The target is a rosid pyridoxamine kinase/phosphomethylpyrimidine kinase domain-containing protein.

Target sequence: MEMQRDSGSITKDHLGFRVPHVLTVAGSDSGAGAGIQADLKACAARGVYCSTVITAVTAQNTVGVQGVDIVPEDFVAKQLRSVLSDMQVDVVVFLSYYFRIWTIV

Starting nanobody, numbered sequentially along the chain: EVQLQASGGGLVQAGGSLRLSCAASRSISGILFAGWYRQAPGKQRELVASIILDALRGYPDSVKGRFAISRDNAENTVYLQMNSLKPEDTAVYYCNTINGRLREFWGQGTQVTVSS

Predicted complex (target, then binder):
Amino acid sequence: MEMQRDSGSITKDHLGFRVPHVLTVAGSDSGAGAGIQADLKACAARGVYCSTVITAVTAQNTVGVQGVDIVPEDFVAKQLRSVLSDMQVDVVVFLSYYFRIWTIV
Amino acid sequence: EVQLQASGGGLVQAGGSLRLSCAASRSISGILFAGWYRQAPGKQRELVASIILDALRGYPDSVKGRFAISRDNAENTVYLQMNSLKPEDTAVYYCNTINGRLREFWGQGTQVTVSS
Repeated sequence: MEMQRDSGSITKDHLGFRVPHVLTVAGSDSGAGAGIQADLKACAARGVYCSTVITAVTAQNTVGVQGVDIVPEDFVAKQLRSVLSDMQVDVVVFLSYYFRIWTIV
Repeated sequence: EVQLQASGGGLVQAGGSLRLSCAASRSISGILFAGWYRQAPGKQRELVASIILDALRGYPDSVKGRFAISRDNAENTVYLQMNSLKPEDTAVYYCNTINGRLREFWGQGTQVTVSS
């Protein structure tokens, strides 16, 4: 996964430095190798604040996807609107299982 | 499936304006993202405008203040207003959308040519 960092800040760390905010839109991978789990780990490792919008919940491990519960599209939009209405987002990343899409805000 | 039709390109003198349209074959009320990209000869495709839901808009510095994206759900259309056009804005412009299932759809390109 690749993220594009933008200048801007919604929080600051304990030293007063800006903390960028990335919003990731993806599925939830129970195996944590992809999806919002991988995105959160990547953000944490880079000191980036990360919020999520979950498009599907998978029963998934290293060998495949055994099940999928699709989040209804109106509820996906509701998650996105909840974050955007309250928080300042510097970058939004749209991921599918098969390719990366990222957007500069 | 959704079909996107981009139009509105053409030849315009520097300083001029154009409005591009991206008409969808189905309702766009449910899309999460719409964007306009451009690609000039010998260059990579670059994002020049984005809108998330009907709220958060983004532009690179090269076009900020000159380009404006909007969407009209009633017309099933996404627009790109381009003002104060420069020769370096010359490119093929493409629109795309991403829905709540993270399905991406692309329109055919429309040529924009800005003469000095």

All structures and binding outcomes here are computed predictions, not experimental measurements.

## Step 1

For binding to the target, G100A is predicted to be beneficial. In the binder's CDR3, Gly100 only grazes the target, whereas Ala100 packs against target Glu73 and Val76. The added methyl probably fills a small gap beside their helix. A salt bridge from binder Asp54 to target Arg81 is lost, yet the variant becomes the parent.

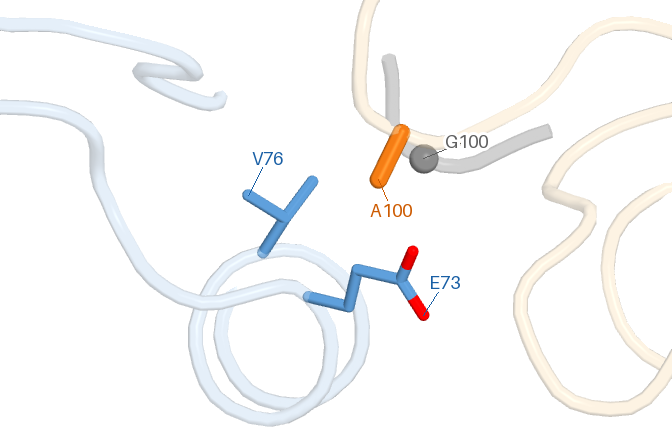
G100A beside target Glu73 and Val76, with the old side chain gray, the new orange and target residues blue. The close-ups each come from a single predicted structure, whose polar contacts are dashed; the text goes by what most predictions agree on, which may be fewer bonds.

## Step 2

The L56M+Y59E variant's predicted affinity stays about level with the parent's. In CDR2, Met56 rests on target Leu84 just as leucine does, a like-for-like hydrophobic exchange. Neither residue at binder position 59 makes steady contact. The parent is retained.

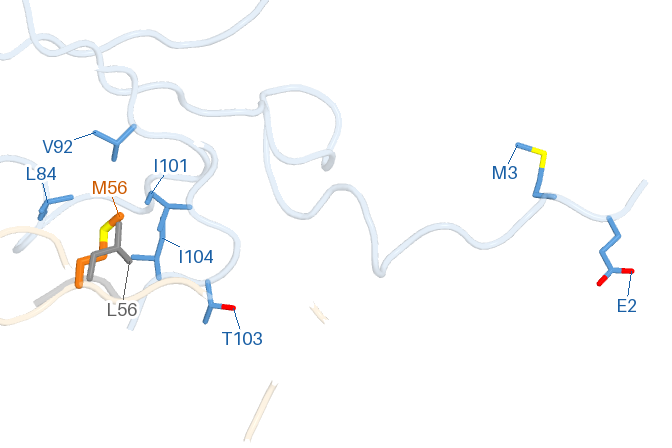
L56M with target Leu84, Val92 and Ile104.

## Step 3

Given A55R+L56R+R57K+R101L, predicted binding drops, and the parent stands. Binder Arg56 adds hydrogen bonds to the backbone of target Leu84 and Val89, but Leu101 cannot make those that Arg101 donates to the backbone of target Thr55 and Val71. Binder Arg55 also brings positive charge near target Arg81, and the pose shifts. No single cause can be isolated.

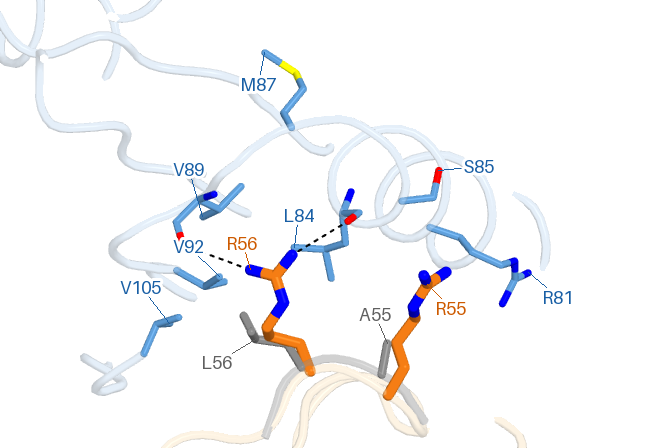
L56R and A55R near target Arg81, Leu84, Ser85 and Val89.

## Step 4

The F33I+L53V variant looks like a worse binder than the parent in the model and is set aside. In CDR1, Ile33 keeps target Phe94 but trades target Ile101 for Trp102, while binder Val53 still reaches target Leu80 and Arg81. The pose shifts, perhaps because the smaller side chains must settle differently to meet this surface.

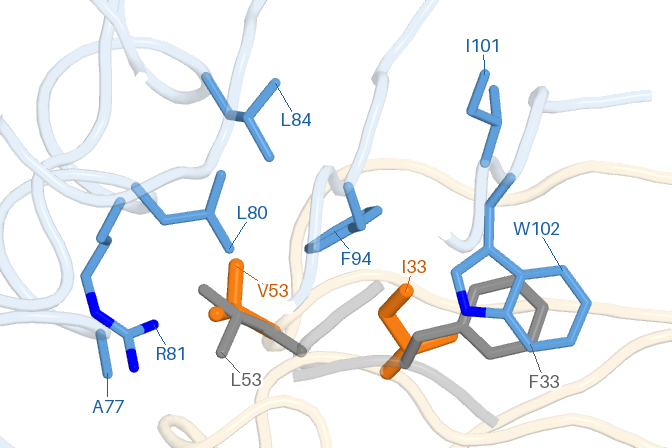
L53V and F33I with target Leu80, Arg81, Phe94 and Trp102.

## Step 5

With L53H+Y59L, the binder is predicted to underperform the parent, which stays. Binder Leu53 lies against helical target Leu80 and Arg81; His53 keeps Leu80 but exchanges Arg81 for Ala77. Since binder position 59 remains out of steady contact, the likelier cause is a polar ring fitting the helix less well than leucine.

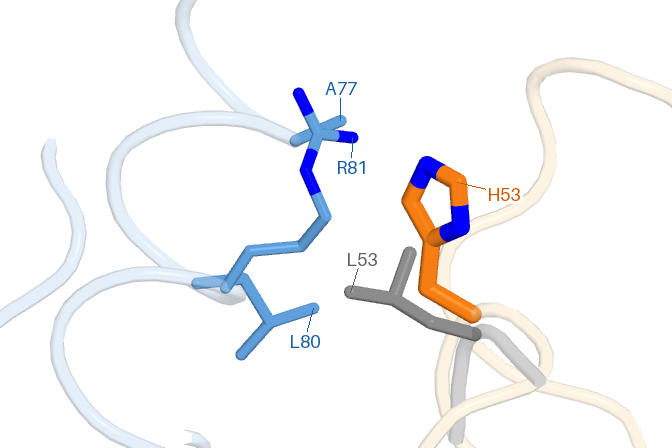
L53H beside target Ala77, Leu80 and Arg81.

## Step 6

D54L+R57H+G58I+I98F is predicted to be strongly detrimental and is discarded. The model cannot place this variant reliably. Of the substituted binder residues, only Ile98 has steady contacts in the parent, with target Phe94 and Ile101. A phenyl ring might crowd that site, though replacing Gly58 could also strain CDR2.

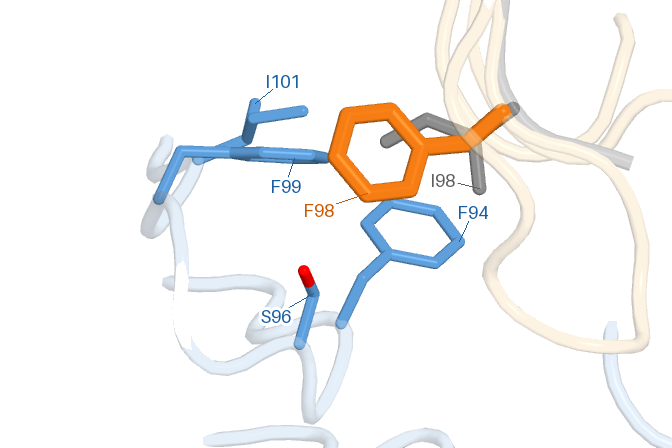
I98F, overlaid on the parent's pose, with target Phe94, Phe99 and Ile101.

## Step 7

The I52R variant's computed affinity sinks far below the parent's, so it is rejected. Binder Ile52 nestles among target Leu80, Leu84 and Val92, where helix meets strand. With arginine, no dependable binding mode emerges, probably because a long, charged side chain is costly to bury among hydrocarbons.

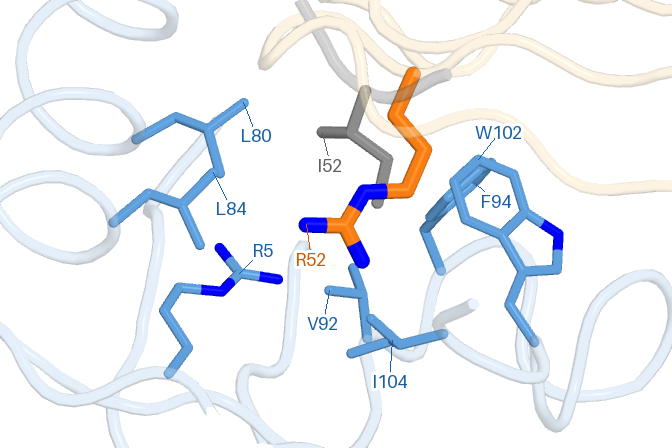
I52R with target Leu80, Leu84, Val92 and Phe94.

## Step 8

Given F33I+D54E+R101Q+L102I, modelled binding drops sharply, and the parent remains. Binder Gln101 loses arginine's hydrogen bonds to the target backbone, and binder Ile102 keeps target Thr55 and Phe94 but no longer reaches Val25 or Leu95. The pose moves, again with isoleucine at binder position 33. A salt bridge from binder Glu54 to target Arg81 does not compensate.

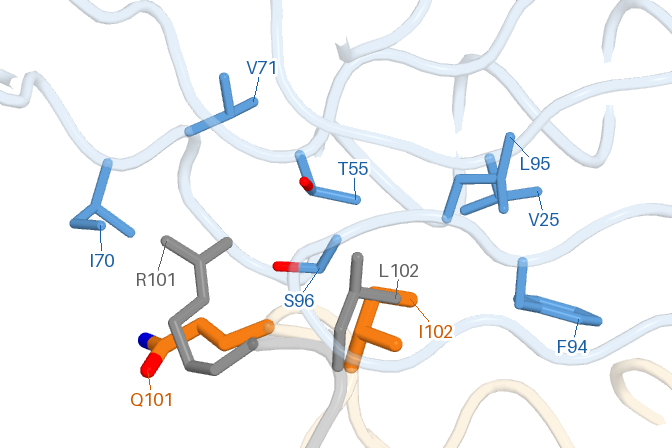
L102I and R101Q with target Val25, Thr55, Ile70 and Phe94.

## Step 9

In the prediction, A100S+E104L looks neither better nor worse than the parent and is not adopted. Binder Ser100, close to alanine in size, preserves the packing on target Glu73 and Val76. Binder Leu104 gains contact with target Phe99 and Ile101, but binder Arg101 loses its hydrogen bonds to the target backbone. Gains and losses may cancel.

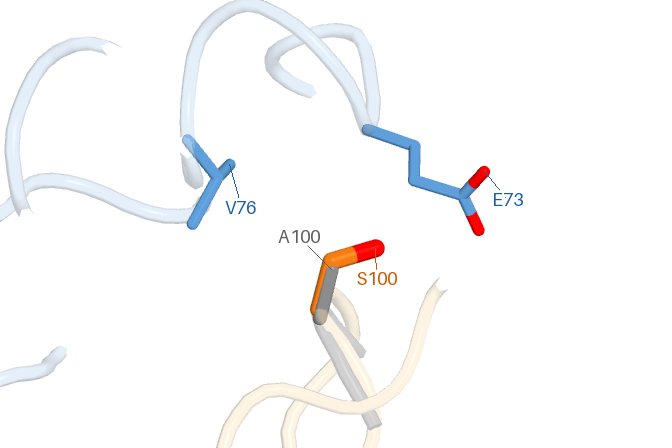
A100S beside target Glu73 and Val76.

## Step 10

The binder carrying I52F+R101I is expected to underperform the parent by a wide margin and is dropped. Its placement is uncertain. Phenylalanine may be too bulky for the space among target Leu80, Leu84 and Val92, while isoleucine cannot replace the side-chain hydrogen bonds of binder Arg101. Either could contribute.

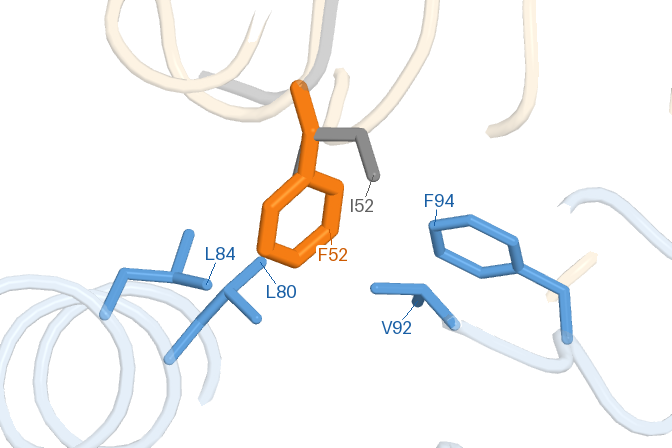
I52F, overlaid on the parent's pose, with target Leu80, Leu84 and Val92.

## Step 11

For predicted binding, F33L+A55E is detrimental, leaving the parent in place. Binder Glu55 forms a salt bridge with target Arg81, but binder Leu33 holds only target Phe94, losing Ile101. As in both Ile33 variants, the pose shifts, which suggests that an aromatic ring here helps seat the binder.

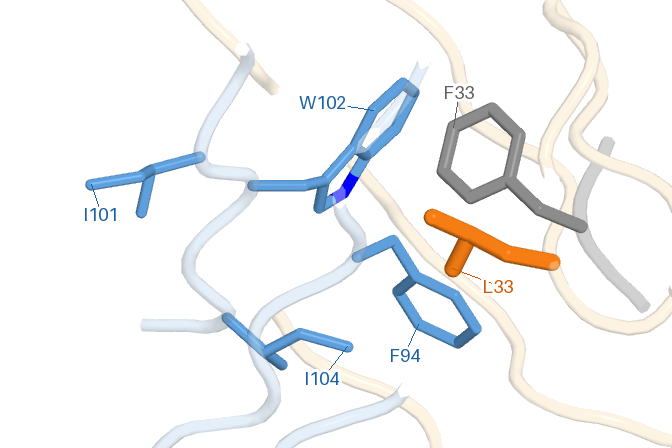
F33L with target Phe94, Ile101 and Trp102.

## Step 12

The L32I+F33V+L53F+I98L variant's predicted affinity falls far below the parent's, and it is abandoned. No convincing complex forms. In the parent, binder Leu32, Phe33 and Ile98 converge on target Phe94, while binder Leu53 covers target Leu80. All the replacements are hydrophobic, so shape appears to matter as well as hydrophobicity.

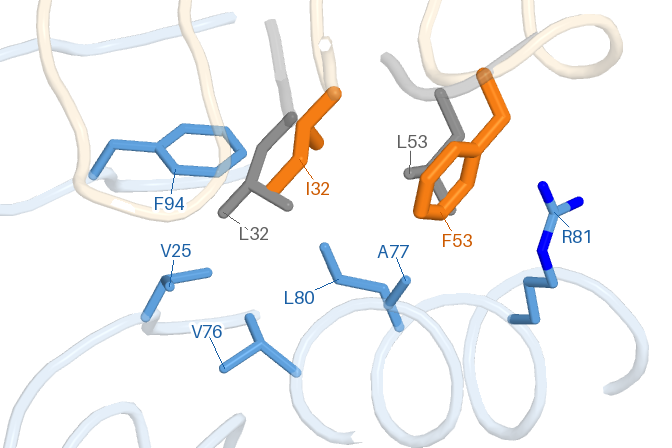
L32I and L53F with target Val76, Leu80, Arg81 and Phe94.

## Step 13

Given G30I+L56R+G58N+E104Q, predicted binding rises, and this variant becomes the parent. Binder Ile30 packs on target Glu73 and Asp74, where glycine offers almost nothing. Binder Arg56 and Asn58 donate hydrogen bonds to the target backbone, the former at Leu84 and Met87, the latter at Ile104. Binder Gln104 settles against target Phe99 and Ile101.

The substitutions seem to extend the interface around an intact hydrophobic center. None earns the credit alone, and L56R also appears in the unfavorable step 3.

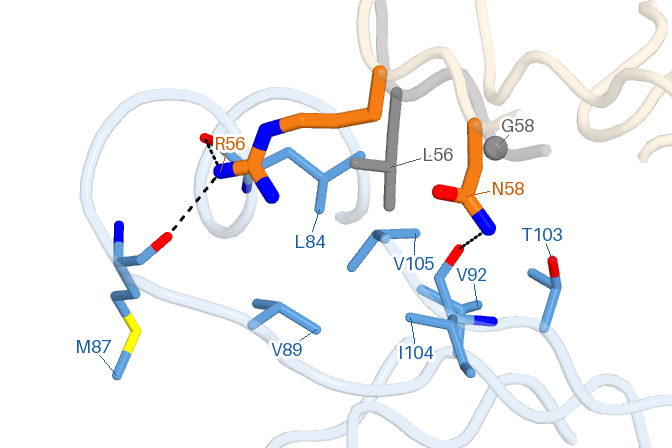
L56R and G58N with target Leu84, Met87, Ile104 and Val105.

## Step 14

The I30Y+L32D+I98Y+R103Q variant looks like a much worse binder than the parent in the model, and is not kept. It has no trustworthy pose. Binder Asp32 would put a charge where leucine contacts target Val76, Ala77, Leu80 and Phe94. Binder Tyr98 might also crowd the strand, as suspected for phenylalanine in step 6.

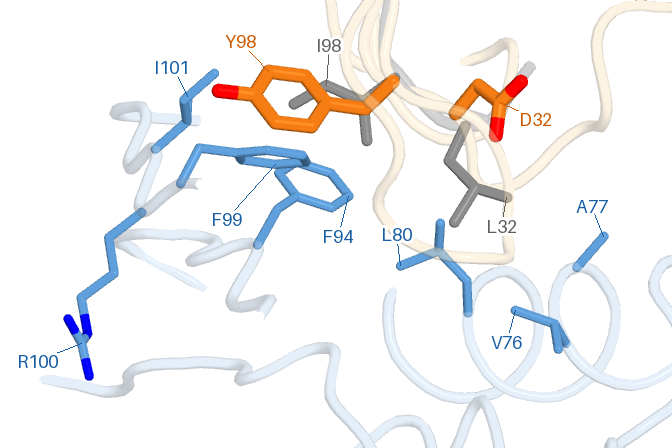
I98Y and L32D, overlaid on the parent's pose, with target Leu80, Phe94 and Ile101.

## Step 15

With L32Y+F33E, the binder is predicted to underperform the parent severely, and the parent holds. Again the model finds no reliable placement. Both original side chains lie on target Phe94; tyrosine may be too large for binder position 32, and glutamate replaces a hydrophobic ring with a charge.

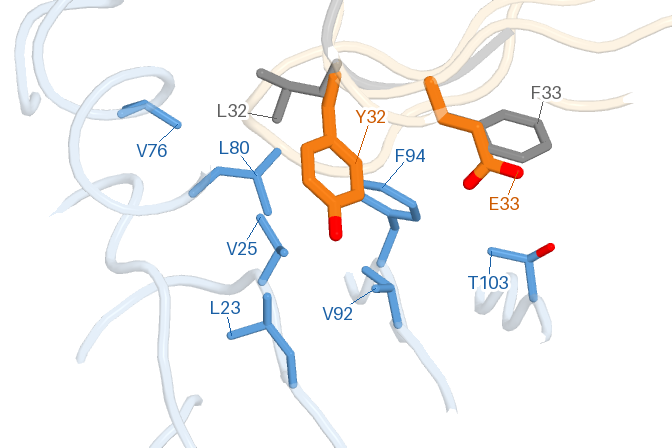
L32Y and F33E, overlaid on the parent's pose, with target Leu80, Phe94 and Thr103.

## Step 16

For binding to the target, F33Y is computed to be neutral, so Phe33 stays. Binder Tyr33 maintains the packing on target Phe94 and Thr103. The ring appears to be the useful feature, and the hydroxyl is merely tolerated.

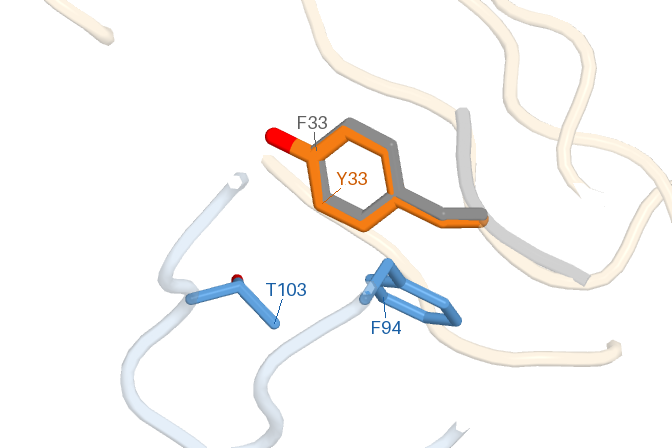
F33Y beside target Phe94 and Thr103.

## Step 17

The I28L variant's expected affinity stays roughly level with that of the parent, which is retained. In CDR1, Ile28 only brushes target Glu73, and Leu28 makes no lasting contact. This peripheral position probably contributes little.

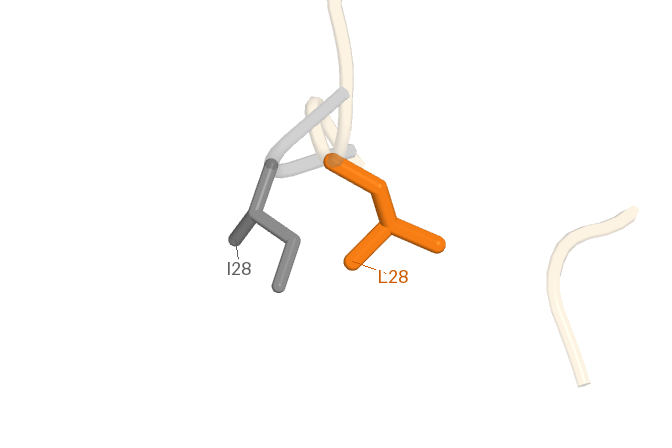
I28L, with no target residue close enough to be drawn.

## Step 18

Given A55G+L102M, predicted binding rises, making this variant the parent. Binder Met102 keeps target Val25, Thr55 and Phe94, and exchanges Ala26 and Ser96 for the more hydrophobic Leu95 and Phe99. Its flexible, unbranched chain may fit this patch better. Binder Gly55 makes no steady contact but could relax CDR2, so the gain cannot be assigned to methionine alone.

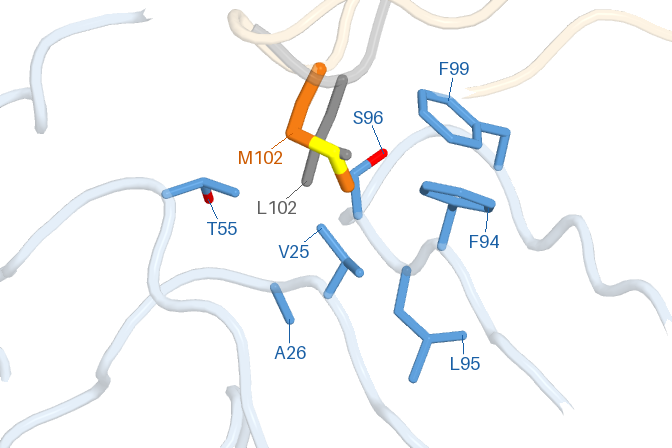
L102M with target Val25, Thr55, Phe94, Leu95 and Phe99.

## Step 19

The I52V variant looks like a worse binder than the parent in the prediction and is rejected. Binder Ile52 touches target Leu84 and Val105, whereas valine, one carbon shorter, reaches only Val105. Together with the arginine and phenylalanine variants, this suggests a hydrophobic site closely matched to isoleucine.

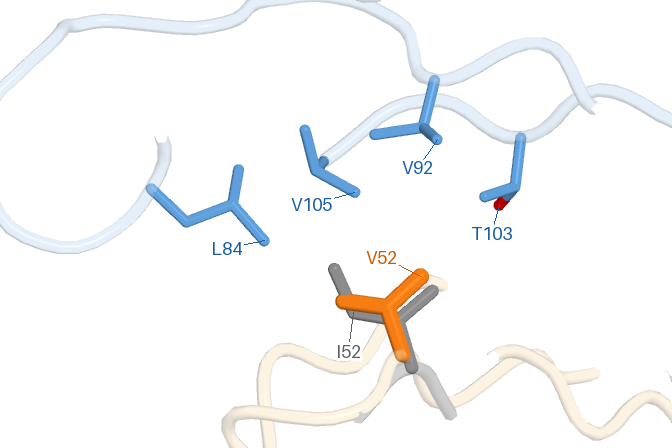
I52V with target Leu84, Val92 and Val105.

## What the predictions favor

The best design comes from step 18 and carries G30I+A55G+L56R+G58N+G100A+L102M+E104Q. Its interface is modelled with confidence, and it is predicted to bind far better than the starting nanobody.

Final sequence: EVQLQASGGGLVQAGGSLRLSCAASRSISIILFAGWYRQAPGKQRELVASIILDGRRNYPDSVKGRFAISRDNAENTVYLQMNSLKPEDTAVYYCNTINARMRQFWGQGTQVTVSS

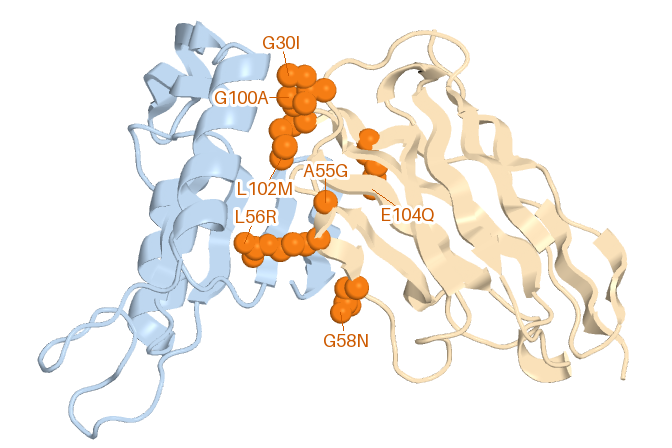
The final complex, with the target pale blue, the binder pale orange and side chains that differ from the start as orange spheres.

The predictions favor closely fitted hydrophobic side chains over target Leu80, Leu84, Phe94 and Ile101. On the binder, that means leucine at 32 and 53, an aromatic ring at 33, and isoleucine at 52 and 98. Methionine at 102 extends this cover to target Val25, Leu95 and Phe99. Of these preferences, only those at 33 and 52 are tested by single substitutions.

Around that center, the favored binder has a small residue at 100 against target Glu73 and Val76, and isoleucine at 30 on the same helix. Binder Arg56 bonds to the target backbone at Leu84, with Asn58 and Gln104 lining the rim. Binder Arg101 is worth keeping, since every variant replacing it fares worse in the model, though always alongside other substitutions.

Salt bridges to target Arg81 accompany no predicted improvement and do not rescue disturbed packing. The changes to avoid are charge at binder positions 32, 33 or 52, loss of the ring at 33, a shorter side chain at 52, and bulky rings at 32, 52 or 98.